Reading a Two-Helix Binder Against an Archaeal Ribonuclease P Protein, One Swap at a Time

The target is Ribonuclease P protein component 1 from a Thermoproteota archaeon, possibly one domain of the full protein. Ribonuclease P is the enzyme that trims the leader from precursor transfer RNA. The poses here are computed models, and every statement about binding is a prediction drawn from how the modelled interface scores, not a measurement.

Target sequence: MKRSDLPYHELIGLKTKVVFSPDPTQIGIYGEIIDETANLLIIKTKKGIKKIPKEHRIFKFVIDDRKVIEVMGKDILGRPEERVKKL

The binder is a 66-residue minibinder that lays two helices against the target.

Starting binder sequence: SRERERLIRRLYNRKIRRVLRRIERVENDGGASPAETRAEKRFLEVRLARIRRSYRKVLAAFRALQ

Predicted complex (target, then binder):
């Protein structure tokens, strides 16, 4: 799967890690995406559920159980149905 | 384009199949208690419902642009 396919991808179920954030307490948060809003990823971690803004963050996603890609949060703003409209 | 719609369908159906396989594995796991099995199935069923809702919304939004 290519990075250009990302707007079409369902993010629920992906493992993700916050690798950059303006809030340093968020860096290193790792878990599984259980839901999303237009502006947030809802991530289930070992320490509980975290609601992380997309904007101004950089994430690593595990794709197809093997590939790790780095994604700027601004590129995944909006719900899936809104992201597909921007093509 | 029909190519992009086929991509959407392929990606969502793959995700749905993965969740369905996980539900089947939980049902067939003889090591977990009945309560643990019910809880895990419920979690996965909620996930499946969310993915299916997103799939319908994405397809509808994409088709409206065609």
């Amino acid at each position: 799967m290519k990075r250009s396919d990302l707007p079409y991808h369902e993010l629920i179920g992906l493992k993700t890690k916050v690798v950059f954030s303006p809030d340093p307490t968020q860096i290193g948060i790792y878990g599984e995406i259980i839901d999303e809003t237009a502006n947030l990823l809802i991530i289930k971690t070992k320490k509980g559920i975290k609601k992380i803004p997309k904007e101004h963050r950089i994430f690593k996603f595990v794709i197809d159980d093997r590939k790790v890609i780095e994604v700027m949060g601004k590129d995944i703003l909006g719900r899936p149905e809104e992201r597909v409209k921007k093509l | 384009s029909r190519e992009r719609e086929r991509l959407i369908r392929r990606l969502y159906n793959r995700k749905i199949r993965r969740v369905l396989r996980r539900i089947e594995r939980v049902e067939n796991d003889g090591g977990a208690s009945p309560a643990e099995t019910r809880a895990e199935k419920r979690f996965l069923e909620v996930r499946l419902a969310r993915i299916r809702r997103s799939y319908r919304k994405v397809l509808a939004a994409f088709r409206a642009l065609q």

Helix 1 of the binder runs a greasy stripe, Leu7, Ile8 and Leu11, along target Tyr8, with Arg4 bonding to the same tyrosine. Further along, binder Tyr12 and Lys15 meet the target loop at Glu10 and Ile12, while Arg14 and Arg18 pair with target Asp64 and Asp65. Helix 2 begins at target strand residues Ile12 to Asp35, where binder Phe43, Arg47, Arg50 and Ile51 sit, and ends on the target helix holding Pro80, Glu81, Val84 and Lys85, which binder Lys57, Val58, Ala61 and Leu65 cover. Each mutant below is compared with the parent, the design then being carried forward. A mutant replaces the parent only when it is predicted to bind better.

The first mutant carries p.Val58Met. In the parent, binder Val58 on helix 2 nestles against target Pro80, Glu81 and Val84. The swap is predicted to diminish binding severely, and the parent stays. The model settles on no reliable placement for the mutant, so there are no new contacts to read. Methionine is also hydrophobic, so the likely trouble is its extra bulk.

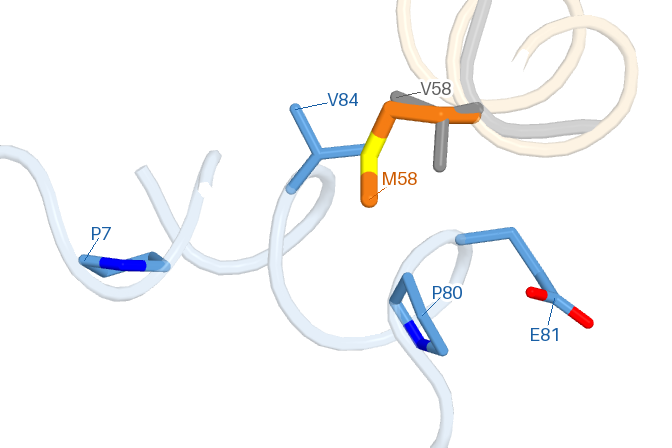
The p.Val58Met swap laid onto the parent's pose, with the old side chain gray, the new one orange, and target Pro7, Pro80, Glu81 and Val84 blue. In every panel, a dashed line is a polar contact in that particular model; the description keeps to bonds found in a majority of the models.

Next comes p.Arg4Leu, near the start of helix 1. Binder Arg4 hydrogen-bonds to target Tyr8 and rests against it. A large predicted loss follows, so the parent is kept. Again the mutant has no dependable pose. Leucine can still offer a greasy surface to a tyrosine but cannot hydrogen-bond through its side chain, which may be what is missed.

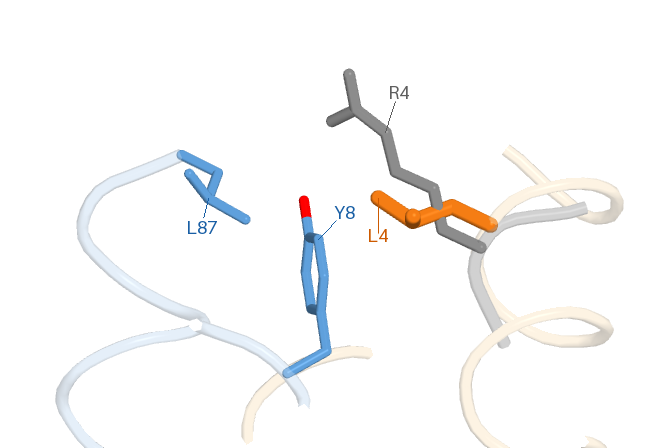
The p.Arg4Leu swap beside target Tyr8 and Leu87.

The p.Leu11Ile mutant alters the middle of helix 1, where binder Leu11 covers target Tyr8 and His9. Binding is predicted to diminish, plainly though not drastically, and the parent remains. Ile11 still touches both target residues. Elsewhere, Arg4 gains a hydrogen bond to the backbone of target Leu87 and Arg47 touches Glu32, while Leu7 loses Asp5. These contacts don't clearly explain the loss; leucine and isoleucine differ only in shape.

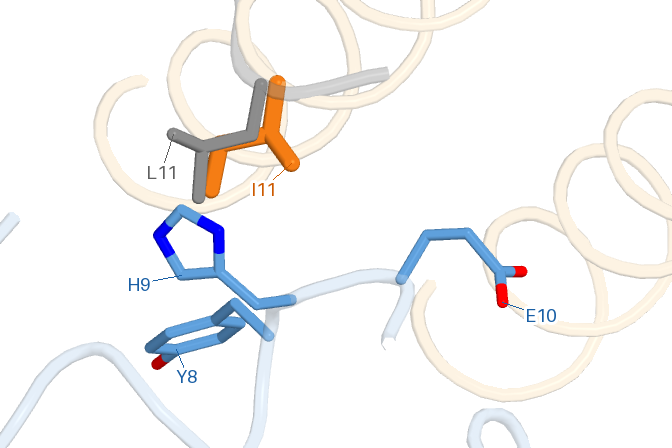
The p.Leu11Ile swap facing target Tyr8, His9 and Glu10.

With p.Arg14Met, the swap removes a charge. Binder Arg14, on helix 1, forms a salt bridge with target Asp64. The mutant is predicted to bind far more weakly, leaving the parent in place, and its modelled position is not trustworthy. Methionine is long enough to reach outward but has no positive charge to offer an aspartate, a plausible reason for the drop.

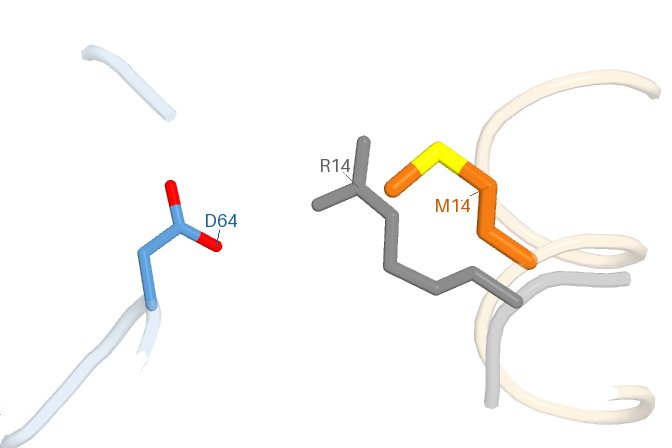
The p.Arg14Met swap near target Asp64.

One turn further along helix 1, p.Arg18Gln tests the neighbouring pair, a salt bridge between binder Arg18 and target Asp65. Here predicted binding is essentially unchanged, and without a gain the parent carries on. Gln18 makes no lasting contact with the target. The inference is that this salt bridge adds little in the model, perhaps because it is exposed to water.

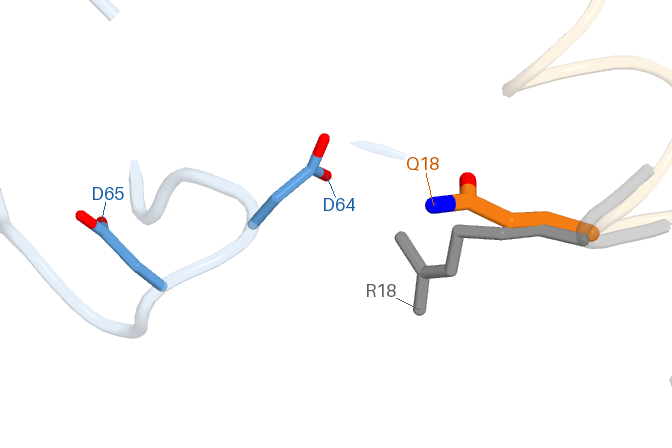
The p.Arg18Gln swap near target Asp64 and Asp65.

In the p.Tyr12Lys mutant, the residue replaced is binder Tyr12 on helix 1, which lies against target Glu10. On charge alone, lysine might look attractive beside a glutamate. The prediction is nevertheless a large loss, and the parent is retained. No reliable pose emerges. Lysine lacks the broad aromatic ring, and its charge evidently doesn't make up for that here.

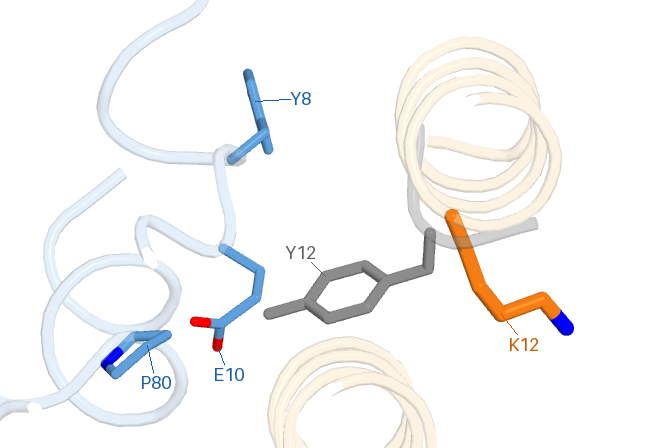
The p.Tyr12Lys swap among target Tyr8, Glu10 and Pro80.

Position 11 returns with p.Leu11Thr. The parent still has Leu11 against target Tyr8 and His9. The swap is predicted to diminish binding, again by a plain margin, so leucine stays. Thr11 keeps His9 but loses Tyr8. Threonine is smaller and more polar than leucine, which probably leaves the tyrosine less well covered.

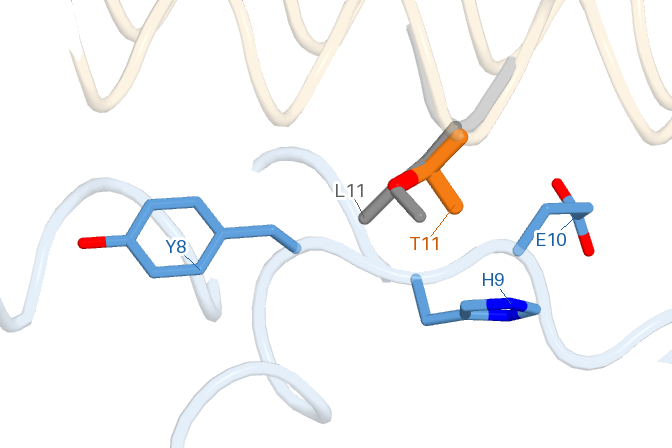
The p.Leu11Thr swap facing target Tyr8, His9 and Glu10.

On helix 2, p.Lys57Ala shortens a side chain that lies along target Glu81. The mutant is predicted to boost binding, and it becomes the new parent. Ala57 still touches Glu81. Nearby, Ser54 adds a hydrogen bond to target Arg79, although binder Arg53 now sits close to that same arginine, like charge near like. The added hydrogen bond may contribute, but the contacts don't fully show why losing a lysine beside a glutamate should help.

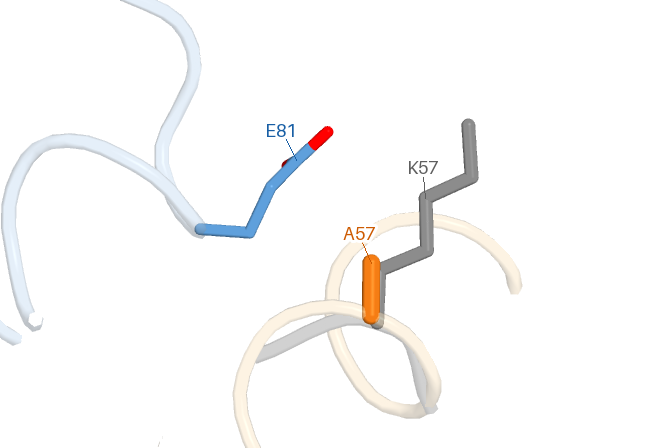
The p.Lys57Ala swap beside target Glu81.

The p.Val58Leu mutant revisits the valine that sits against target Pro80, Glu81 and Val84. A severe predicted loss results, and the parent holds. As with methionine, the model gives no confident placement. Both replacements are hydrophobic and both are larger than valine, so limited room at this spot is a reasonable reading of the two together.

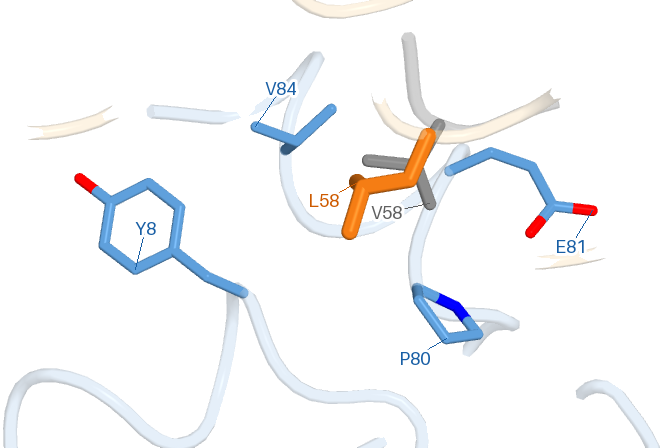
The p.Val58Leu swap among target Tyr8, Pro80, Glu81 and Val84.

Then p.Ile51Asn puts a polar side chain where binder Ile51, on helix 2, packs against target Glu10 and Ile12. Predicted binding falls steeply, and the parent is unchanged. The mutant's pose can't be relied on. Asparagine is smaller and polar, a poor substitute for isoleucine against the target's own isoleucine.

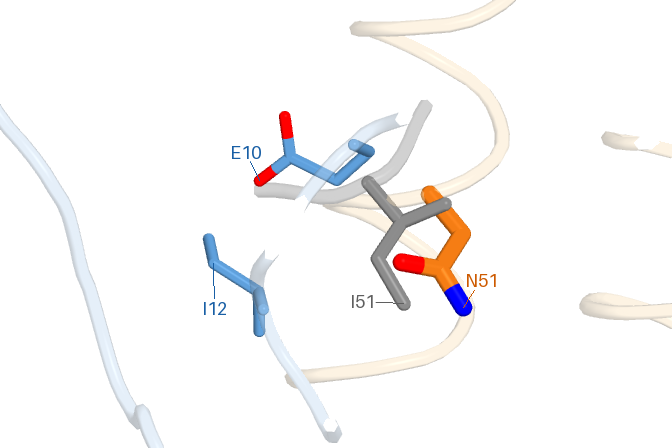
The p.Ile51Asn swap at target Glu10 and Ile12.

The p.Arg50Lys mutant exchanges one positive charge for another. In the parent, binder Arg50 on helix 2 touches target Ile12 and Asp35, forms a salt bridge with Asp35, and hydrogen-bonds to the backbone of Ile34. The result is a predicted gain, and the lysine is carried forward. Lys50 keeps the salt bridge and both packing contacts but gives up the backbone hydrogen bond. The contacts therefore show why the swap is tolerated, not why it improves matters.

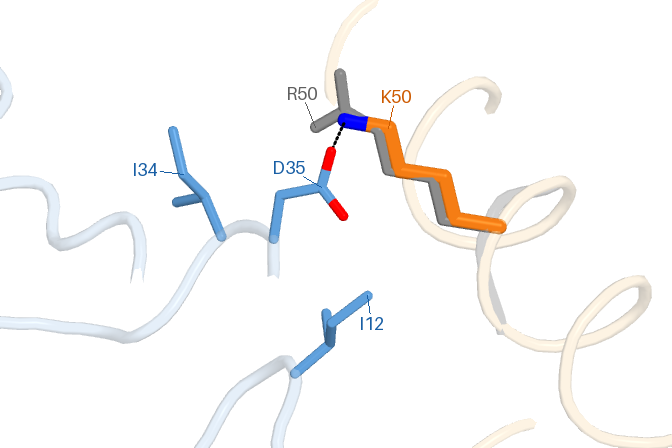
The p.Arg50Lys swap at target Ile12, Ile34 and Asp35.

With p.Phe62Val, attention moves to a helix 2 residue at the interface edge, where binder Phe62 makes only marginal contact with target Val84. The prediction hardly moves, so the parent is kept. Val62 does pack against Val84, yet this brings no visible benefit. Whatever the small side chain gains there may be offset by the loss of the larger ring.

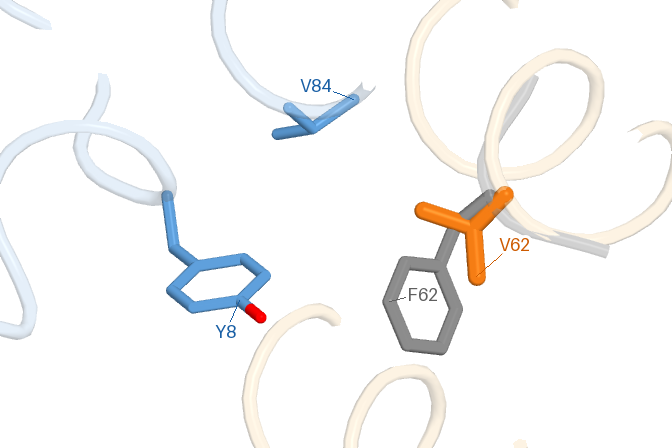
The p.Phe62Val swap near target Tyr8 and Val84.

The p.Ser54Asn mutant lengthens a polar side chain in the middle of helix 2. Binder Ser54 hydrogen-bonds to target Glu10 and Arg79. The swap is predicted to boost binding, and the mutant becomes the parent. Asn54 keeps both hydrogen bonds and also packs against Glu10 and Pro80, while Phe43 picks up target Lys44. A somewhat larger side chain that remains polar appears to fill this spot better.

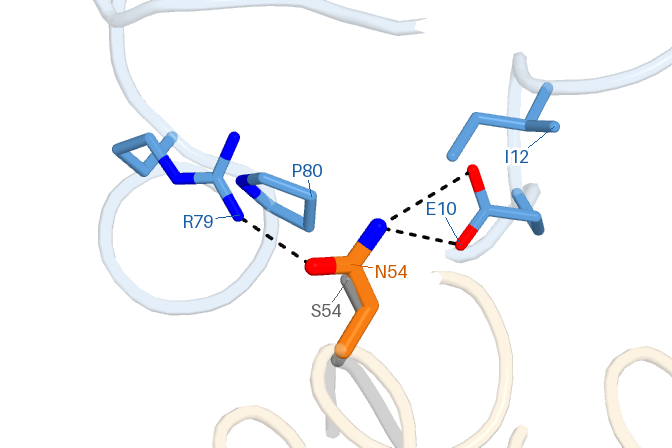
The p.Ser54Asn swap among target Glu10, Ile12, Arg79 and Pro80.

The same position is then tested with p.Asn54Ala, which strips away the group that bonds to target Glu10 and Arg79 and packs on Glu10 and Pro80. Binding is predicted to diminish greatly, and asparagine stays. Ala54 only grazes Glu10, Arg79 and Pro80. Phe43 also loses Lys44, although the close approach of Arg53 to Arg79 disappears. Alanine can't hydrogen-bond through its side chain, which likely accounts for much of the fall.

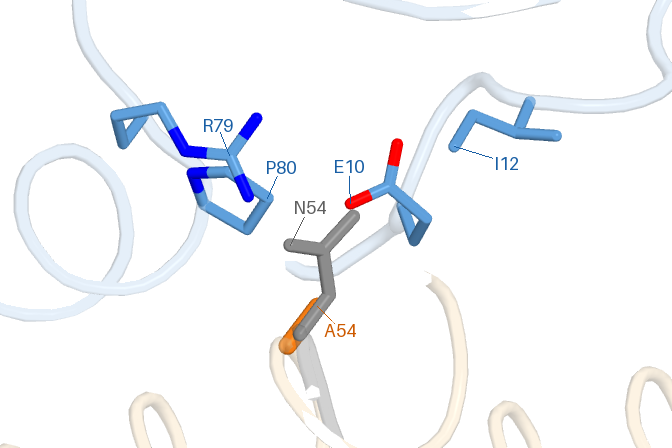
The p.Asn54Ala swap among target Glu10, Ile12, Arg79 and Pro80.

Further down helix 2, p.Ala61Leu enlarges a small residue resting on target Glu81 and Lys85. The outcome is a plain predicted loss, with the parent retained. Leu61 reaches Val84 and Lys85 but no longer touches Glu81. On helix 1, Arg4 leaves Tyr8 for Leu87, and Leu7 loses Asp5. The added bulk may nudge the binder out of its earlier seating.

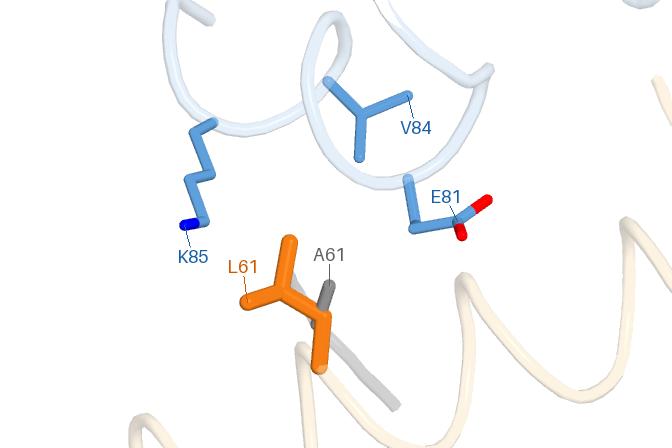
The p.Ala61Leu swap at target Glu81, Val84 and Lys85.

The p.Arg47Met mutant trades charge for grease near the start of helix 2. Binder Arg47 packs on target Ile12 and forms a salt bridge with Glu32. The mutant earns a predicted gain in binding and becomes the parent. Met47 gives up the salt bridge but packs on Ile12, Glu32 and Ile34, and Tyr12 gains a hydrogen bond to Glu10. A hydrophobic side chain probably suits the two isoleucines better.

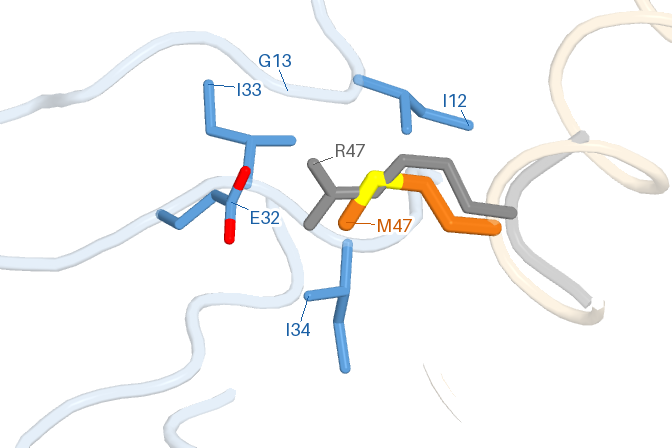
The p.Arg47Met swap among target Ile12, Gly13, Glu32, Ile33 and Ile34.

Finally, p.Phe43Leu replaces the aromatic residue that packs on target Ile34 and Lys44 from helix 2. Predicted binding stays about level, so phenylalanine is kept. Leu43 touches the same two residues. Either hydrophobic side chain seems to serve, with no sign that the ring itself is needed.

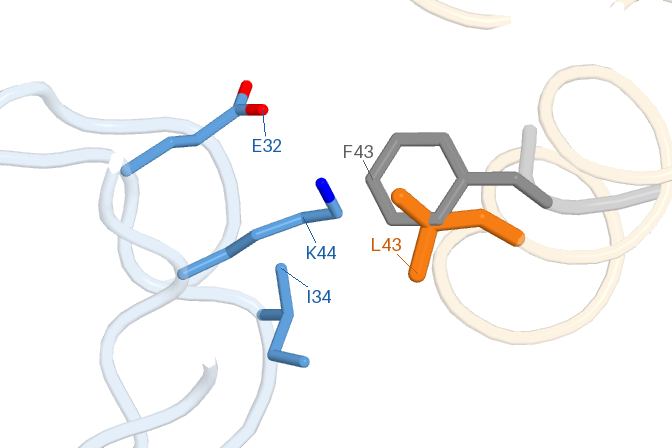
The p.Phe43Leu swap at target Glu32, Ile34 and Lys44.

The best design is therefore the parent carrying p.Lys57Ala/p.Arg50Lys/p.Ser54Asn/p.Arg47Met, all on helix 2. Together the four swaps give a large predicted gain over the start, and the interface is modelled with confidence. The final model also shows Arg22 paired with target Glu32 and Arg53 paired with Asp35, neither of which is listed at the start.

Final binder sequence: SRERERLIRRLYNRKIRRVLRRIERVENDGGASPAETRAEKRFLEVMLAKIRRNYRAVLAAFRALQ

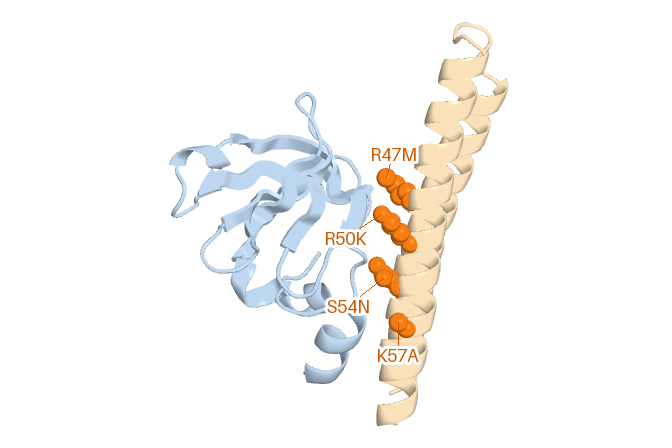
The whole final complex, target pale blue and binder pale orange, with the four changed side chains as orange spheres.

What does this target want from a binder? The predictions favor a helix 1 that keeps leucine at 11 over Tyr8 and His9, arginine at 4 for Tyr8, an aromatic tyrosine at 12 beside Glu10, and a positive charge at 14 for Asp64. The charge at 18 looks dispensable. On helix 2, they favor methionine at 47 against Ile12 and Ile34, lysine at 50 for Asp35, isoleucine at 51 over Ile12, and asparagine at 54 between Glu10 and Arg79. Along the Pro80 to Lys85 helix, small side chains do best: alanine at 57 and 61, valine at 58. Positions 43 and 62 tolerate the one change tried at each. What to avoid is extra bulk at 58 or 61, a polar residue at 11 or 51, and loss of the hydrogen-bonding side chain at 54. Charge deserves a case-by-case view, since removing arginine is costly at 14, neutral at 18 and helpful at 47. Leu7, Ile8, Lys15 and Leu65 also line the interface but were never varied, so their importance remains open.